Target, a corrinoid adenosyltransferase from the PVC group of bacteria: MAPFSHPDSAASNNEDLTHLPGAGRISKADEIFDALGDLDELNAALGALKIRLPDPILAGRTESIQLDVQRIAAEIAAGASGLAPDALDRLASWQADLEAGLPPLHGFVLPGATESSARAHLARTVCRRAERSLIRAAQVHPGRIPAAARTYANRLSGWLFALARKLETAPAGSVPPMNE

Starting design, a 65-residue minibinder: SDYEIDRVKIKIKGNSVTIVFYDKDGEEILNLFFPDRNDKDYIRELLELYGIDEELIEEIMEVIS

This is the structural model for those sequences.
């Protein structure tokens, strides 16, 4: 273990951390800020997705995911308690529900057929960027980014991929017939 | 290079892949899911970002291809 990193030294107020020269975090805290900013953008993208979801179950699950992302950000920024112990299992279960009705990947009919599926893909790419930012922040600031946060971001991009596929392969009446 | 990797387990399920890394004591140190194993540039980028050795990355990419 490196002799420096102090797991208990995470401050809830970043002003002091960013004003202190020589702490490494001040001049290089842009990785933490990048990760927090990318999580904020991810939550905005999830909100934009949520308002277009026709299925209230999926909208509710998206909102629950937004709360999980907020918990990750609060843990990183302020040392709050972070993800609930079952958050990853819930996400995995919700992904399995989405995938249960999907054809093999090469067999779906109309990728990008709806605005909601387009928003799910945008949220997915934002999520992948947040995952990379969390990884970089963890490498520069050992002990500041929980492993569960990185795993969650990795799994969330998988959930969004499955959601986008479901929205593209919507039930038979949702894909307009080619009236030609 | 940030991880002392002893063993890698790869589970392919249709287009998706899960890659789990273990240390010499058998403890899981990294667990990555990719919904599309054909997304090779992204998978490689993430493994490189985690500091996985290039030789191991090439072995992983060969298995999942």
């Amino acid at each position: 273990m490196a002799p420096f990193s102090h797991p208990d030294s995470a401050a809830s107020n970043n002003e002091d951390l960013t004003h202190l020269p020589g702490a490494g975090r001040i001049s290089k805290a842009d990785e933490i800020f990048d990760a927090l900013g990318d999580l904020d953008e991810l939550n905005a993208a999830l909100g934009a997705l949520k308002i277009r979801l026709p299925d209230p179950i999926l909208a509710g699950r998206t909102e629950s995911i937004q709360l999980d992302v907020q918990r990750i950000a609060a843990e990183i920024a302020a040392g709050a308690s972070g993800l609930a112990p079952d958050a990853l299992d819930r996400l995995a279960s919700w992904q399995a529900d989405l995938e249960a009705g999907l054809p093999p990947l090469h067999g779906f009919v109309l990728p990008g057929a709806t605005e909601s599926s387009a928003r799910a893909h945008l949220a997915r790419t934002v999520c992948r960027r947040a995952e990379r930012s969390l990884i970089r922040a963890a490498q520069v600031h050992p002990g500041r980014i929980p492993a569960a946060a990185r795993t969650y971001a990795n799994r969330l991009s998988g959930w969004l991929f499955a959601l986008a596929r479901k929205l593209e392969t919507a039930p038979a009446g949702s894909v307009p017939p080619m009236n030609e | 290079s940030d991880y002392e990797i002893d063993r890698v387990k790869i589970k392919i399920k249709g287009n998706s892949v899960t890659i789990v890394f273990y240390d010499k004591d058998g403890e899981e140190i990294l667990n990555l899911f990719f919904p599309d194993r054909n997304d090779k540039d992204y998978i490689r980028e993430l493994l490189e970002l985690y500091g996985i050795d290039e030789e191991l990355i090439e072995e992983i990419m060969e298995v999942i291809s």

The target site is mostly helical and rich in arginine. R128, R132, R136, R150 and R155 lie among E131, I135, Q139, N154, G158 and F161, with L105 on a loop. The binder meets it mainly through its third strand, first helix and the loop between them. Every structure and outcome here comes from prediction, and nothing was measured. Each round is compared with the current lead, initially the starting design.

Q: What does L32I+Y50H do to the binder?

A: It is predicted to be beneficial and becomes the current lead. On the third strand, I32 only grazes target N154 and R155, as leucine did. On the first helix, H50 still rests against target I135 but loses R150, and binder L49 loses its backbone hydrogen bond to Q139. These contacts do not explain the gain.

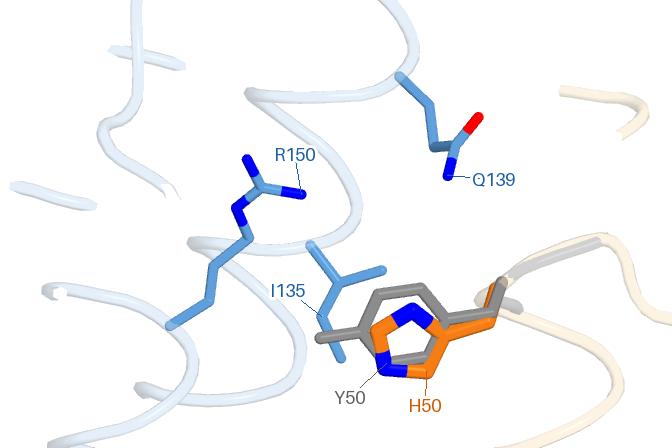
Y50H beside I135, Q139 and R150, with the old side chain gray, the new one orange and target residues blue. These views use one predicted model apiece and draw its polar contacts as dashes; the description keeps to bonds found in a majority of the models.

Q: How does N15H+N31D+D39E+H50Y fare?

A: This set is expected to enhance affinity, and all four swaps carry forward. D31 keeps the strand's backbone hydrogen bond to target R155 and turns a side-chain hydrogen bond into a salt bridge, a plausible source of the gain. In the loops, H15 adds a hydrogen bond to the backbone of target L105, and E39 preserves the salt bridge to R128. Tyrosine returns against I135, and the bond from binder L49 to Q139 reappears. No swap can be credited alone.

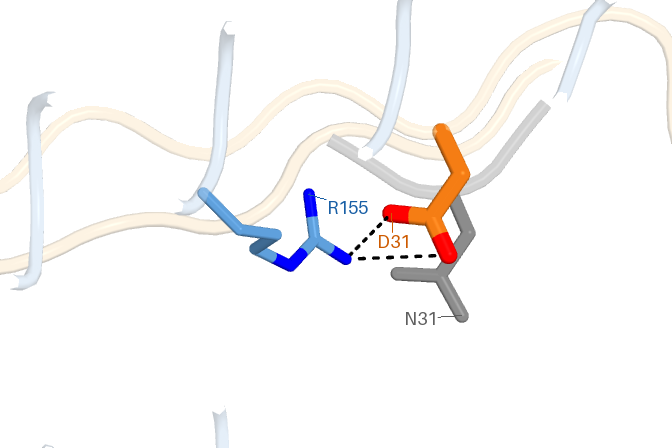
N31D beside target R155.

Q: What follows from D2N+I29L+I64V?

A: The combination is predicted to be beneficial and takes over as the current lead. Near the binder's N-terminus, N2 now brushes target Q139. Positions 29, on the third strand, and 64, on the second helix, have no lasting target contact before or after. The interface offers little explanation.

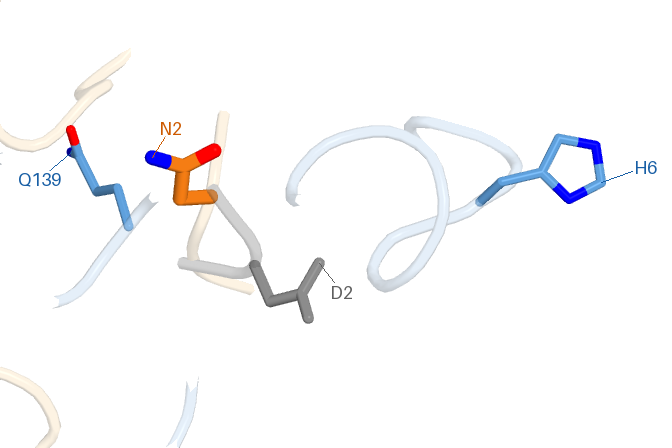
D2N with target H6 and Q139.

Q: And I32F+Y50E?

A: Affinity is expected to fall sharply, so the current lead stays. E50 still touches target I135 and gains a salt bridge to R150, while F32 remains marginal to the interface. Despite new hydrogen bonds elsewhere, binder D31 loses its backbone bond to R155 and L46 leaves I135. The bulkier F32 may disturb the strand, or glutamate may cover I135 less well than a ring.

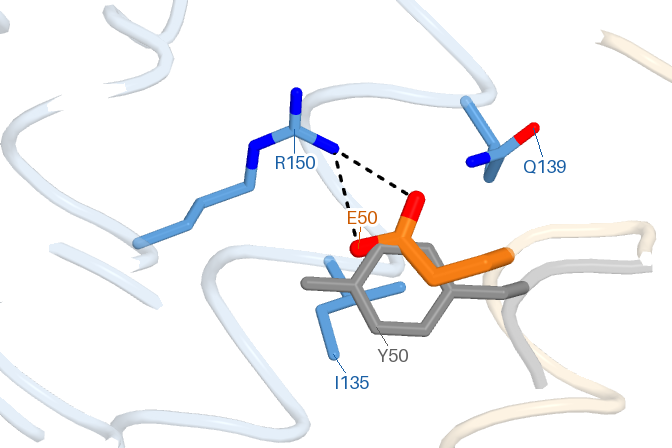
Y50E with target I135, Q139 and R150.

Q: What happens with H15F+E45R+L49F?

A: The round is predicted to be strongly deleterious and is dropped. F15 still meets target L105, and F49 keeps leucine's contacts with R132, I135, R136 and Q139. On the same helix, R45 gives up the salt bridge to R132, probably because the charges now repel. Binder L46 also loses E131 and I135, and binder Y3 loses a hydrogen bond to R150 that the current lead has.

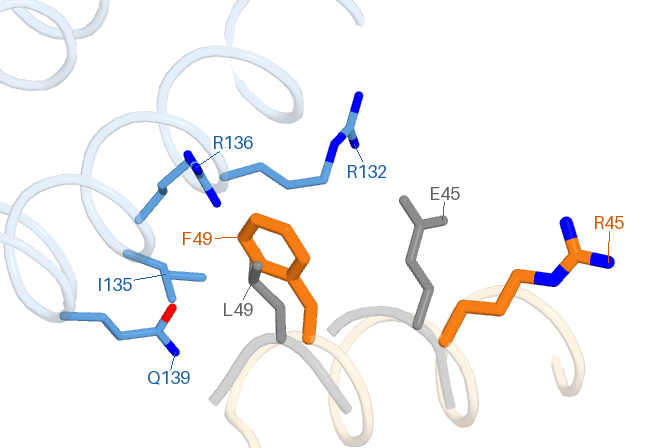
L49F and E45R with target R132, I135, R136 and Q139.

Q: Where does N2S+D31V+E39R leave the design?

A: It is expected to reduce affinity greatly and is set aside. No reliable pose emerges, so the new contacts are unknown. N2 had little contact to lose, but D31 and E39 paired with target R155 and R128. Valine cannot form a salt bridge, and arginine would likely repel R128.

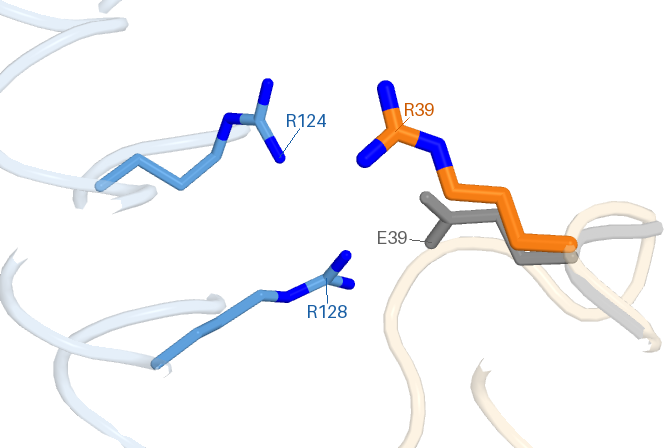
E39R laid onto the earlier design's pose, near target R124 and R128.

Q: What about T18H+F33E?

A: This pair is predicted to be neutral, and the current lead is kept. On the second strand, H18 skims target R155 as threonine did. On the third, E33 keeps the backbone bond to N154 and the packing on R155, loses G158, and adds a salt bridge to R155. Binder E45 loses its bridge to R132. The new charge pair may offset the losses.

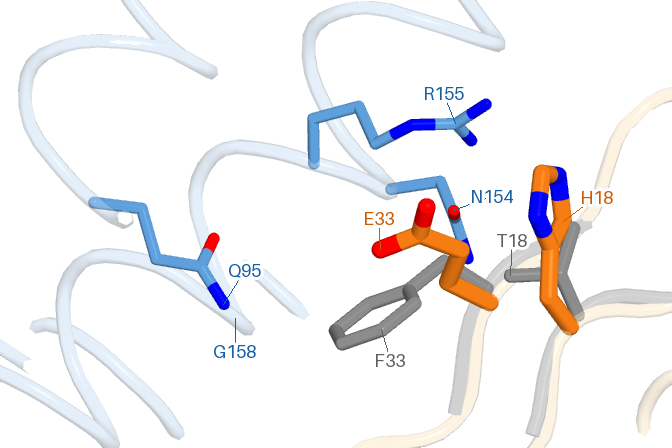
F33E and T18H with target Q95, N154, R155 and G158.

Q: How does I32L+E39D compare?

A: Restoring these starting residues is predicted to be deleterious, so neither is adopted. L32 stays at the fringe of target N154 and R155, and D39 still pairs with R128. Binder Y42 gains a hydrogen bond to E131 while Y3 loses its bond to R150. Side-chain shape or reach may matter, though the two swaps cannot be separated.

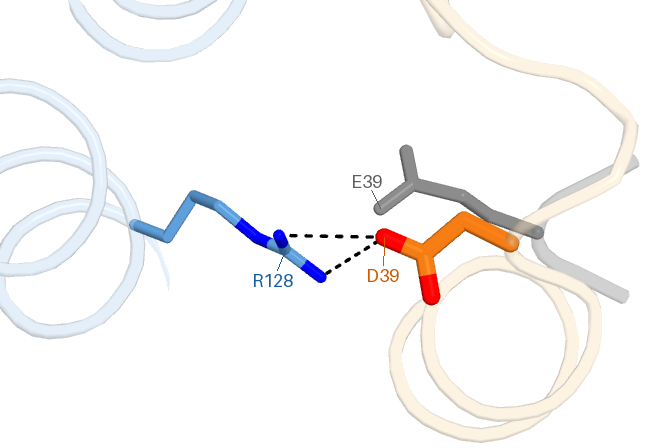
E39D beside target R128.

Q: What comes of P35M+E45Y+L46F?

A: A large drop in affinity is expected, and the swaps are discarded. The model cannot place this variant with confidence. Previously, loop residue P35 lay against target F161, E45 paired with R132, and L46 sat on E131 and I135. Losing proline's rigidity, removing a charge or crowding the helix face could each contribute.

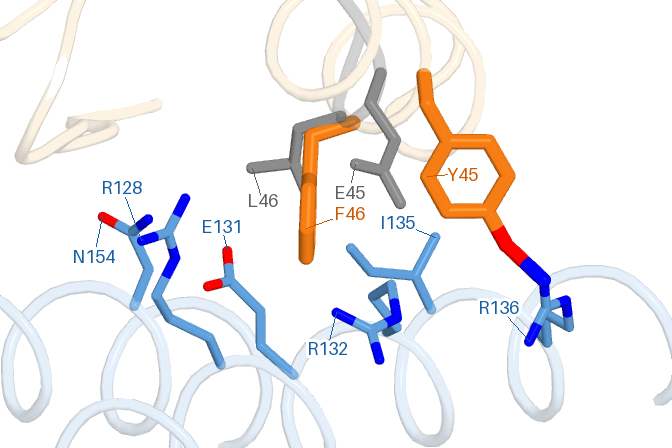
L46F and E45Y with target R128, E131, R132 and I135.

Q: Next, what does E4F+I32L+E39A+Y42E do?

A: It is predicted to be highly deleterious and goes no further. The pose is again uncertain. Binder E4 and I32 had little or no target contact, but E39 supplied a charge partner for target R128 and helix residue Y42 packed against it. Changing both plausibly undoes the hold on that arginine.

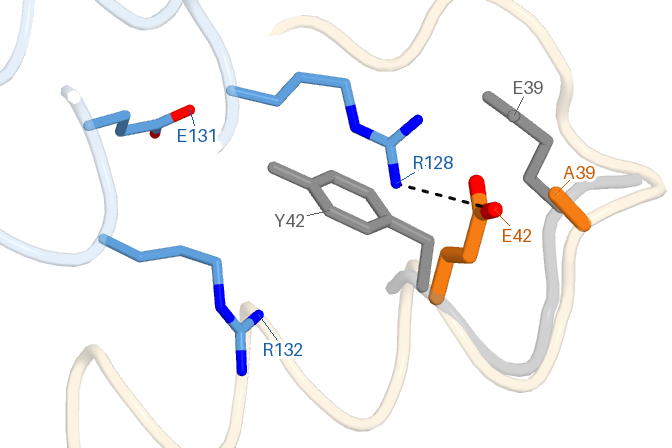
Y42E and E39A with target R128, E131 and R132.

Q: How is Y3Q+H15Y+F33W+L46K judged?

A: These swaps are expected to reduce affinity severely and are not kept. No dependable pose shows what replaces the old contacts: Y3 with target R150, H15 with L105, F33 with N154, R155 and G158, and L46 with E131 and I135. Tryptophan may be too large, and lysine brings positive charge to an arginine-rich surface.

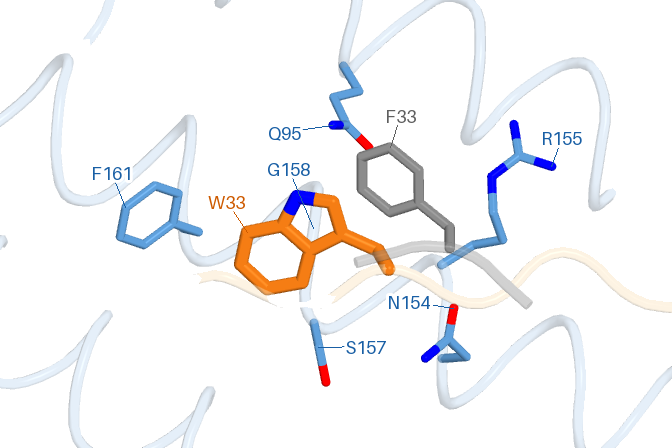
F33W with target Q95, N154, R155, G158 and F161.

Q: What is the effect of E4L+I32V+F33Y+Y42R?

A: The prediction is strongly deleterious, leaving the current lead in place. L4 stays clear of the target and V32 remains peripheral. Y33 adds a hydrogen bond to target Q95, and R42 pairs with E131 but sits close to the like-charged R128. The binder shifts, losing Y3's bond to R150 and D31's backbone bond to R155. Repulsion may outweigh the new bonds.

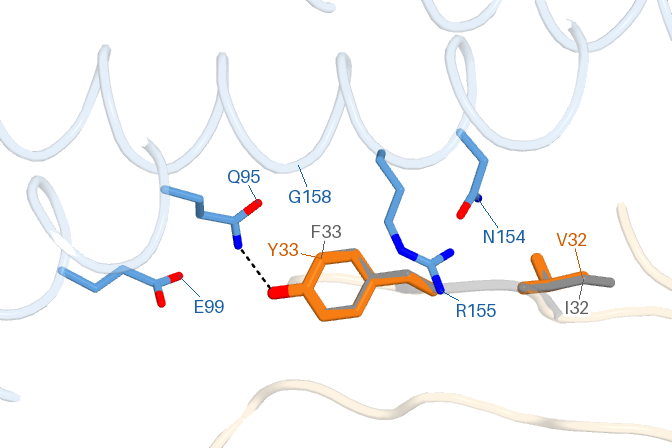
F33Y and I32V with target Q95, N154, R155 and G158.

Q: What does D31M+F33I bring?

A: Affinity is expected to be much lower, and the pair is left behind. Both strand residues keep their backbone bonds, but M31 trades the salt bridge to target R155 for packing, and I33 no longer reaches G158. Binder D36 gains contact with F161 and E39 pairs with R124, while Y3 loses R150. Unlike E33 earlier, I33 offers no charge to compensate, which may explain the difference.

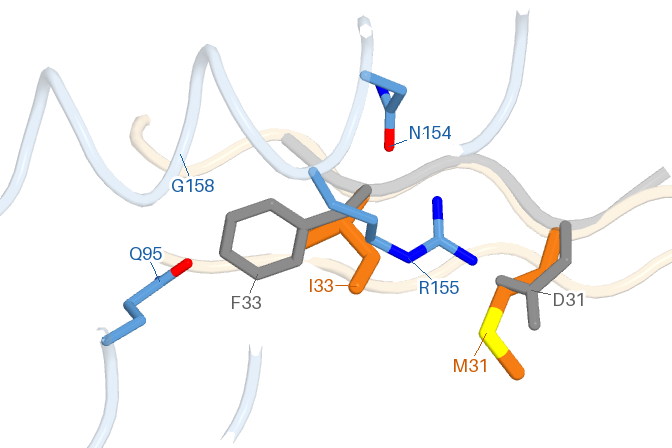
F33I and D31M with target Q95, N154, R155 and G158.

Q: And E39Y+Y42D+L49M?

A: This round is predicted to be very deleterious and is not carried forward. M49 keeps leucine's contacts. Y39 leaves target R128 for F108 and the backbone of V109, while D42 replaces ring packing with salt bridges to R128 and R132. Binder D36 gains F161 and Y3 loses R150. The new bridges apparently do not replace the original arrangement around R128.

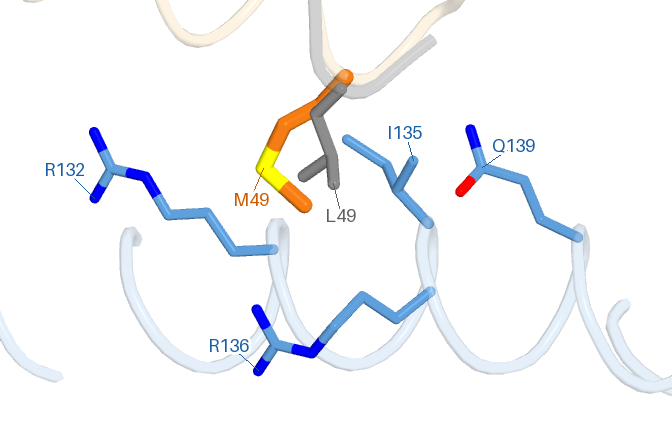
L49M with target R132, I135, R136 and Q139.

Q: What results from D31E+Y42T?

A: It is expected to reduce affinity substantially, so the current lead stands. E31 keeps the salt bridge to target R155 but loses the backbone bond. T42 still touches R128 with a much smaller side chain, and binder Y3 loses R150. The longer acid may displace the strand, or threonine may cover R128 too thinly.

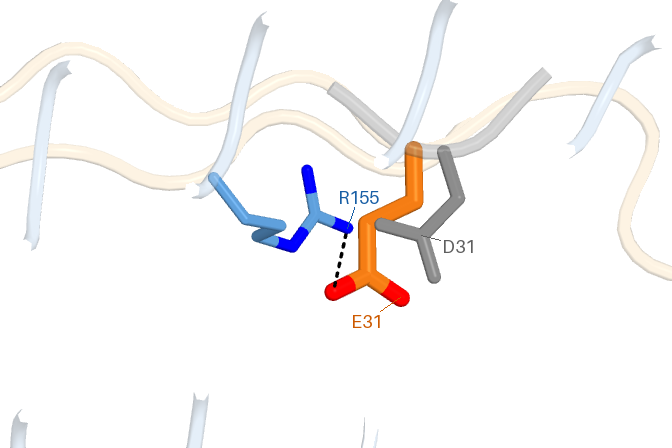
D31E beside target R155.

The best design comes from round three and is predicted to be far better than the start, with a confidently modelled interface. It carries D2N+N15H+I29L+N31D+L32I+D39E+I64V.

Final sequence: SNYEIDRVKIKIKGHSVTIVFYDKDGEELLDIFFPDRNEKDYIRELLELYGIDEELIEEIMEVVS

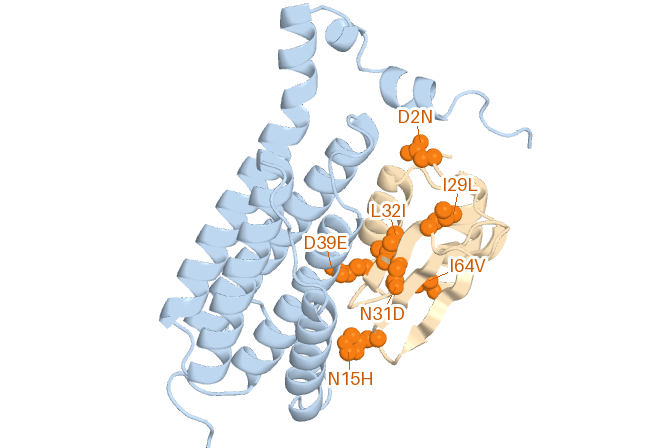
The final complex, with the target pale blue, the binder pale orange and side chains that differ from the start as orange spheres.

The predictions favor acids facing the target's arginines: binder D31 at R155, E39 at R128 and E45 at R132. They favor backbone hydrogen bonds from binder positions 31 and 33 to R155 and N154, with phenylalanine at 33, although glutamate was tolerated alongside T18H. Packing comes from binder Y42 on R128, from L46, L49 and Y50 around I135, from P35 on F161 and from H15 on L105. Binder Y3's hydrogen bond to R150 is missing in many poorer variants.

The predictions disfavor positive charge at binder positions 39, 42, 45 and 46, uncharged replacements for D31, and extra salt bridges gained by giving up the rings at 42 or 50. Because every round combines swaps, these preferences are inferences from patterns across the variants.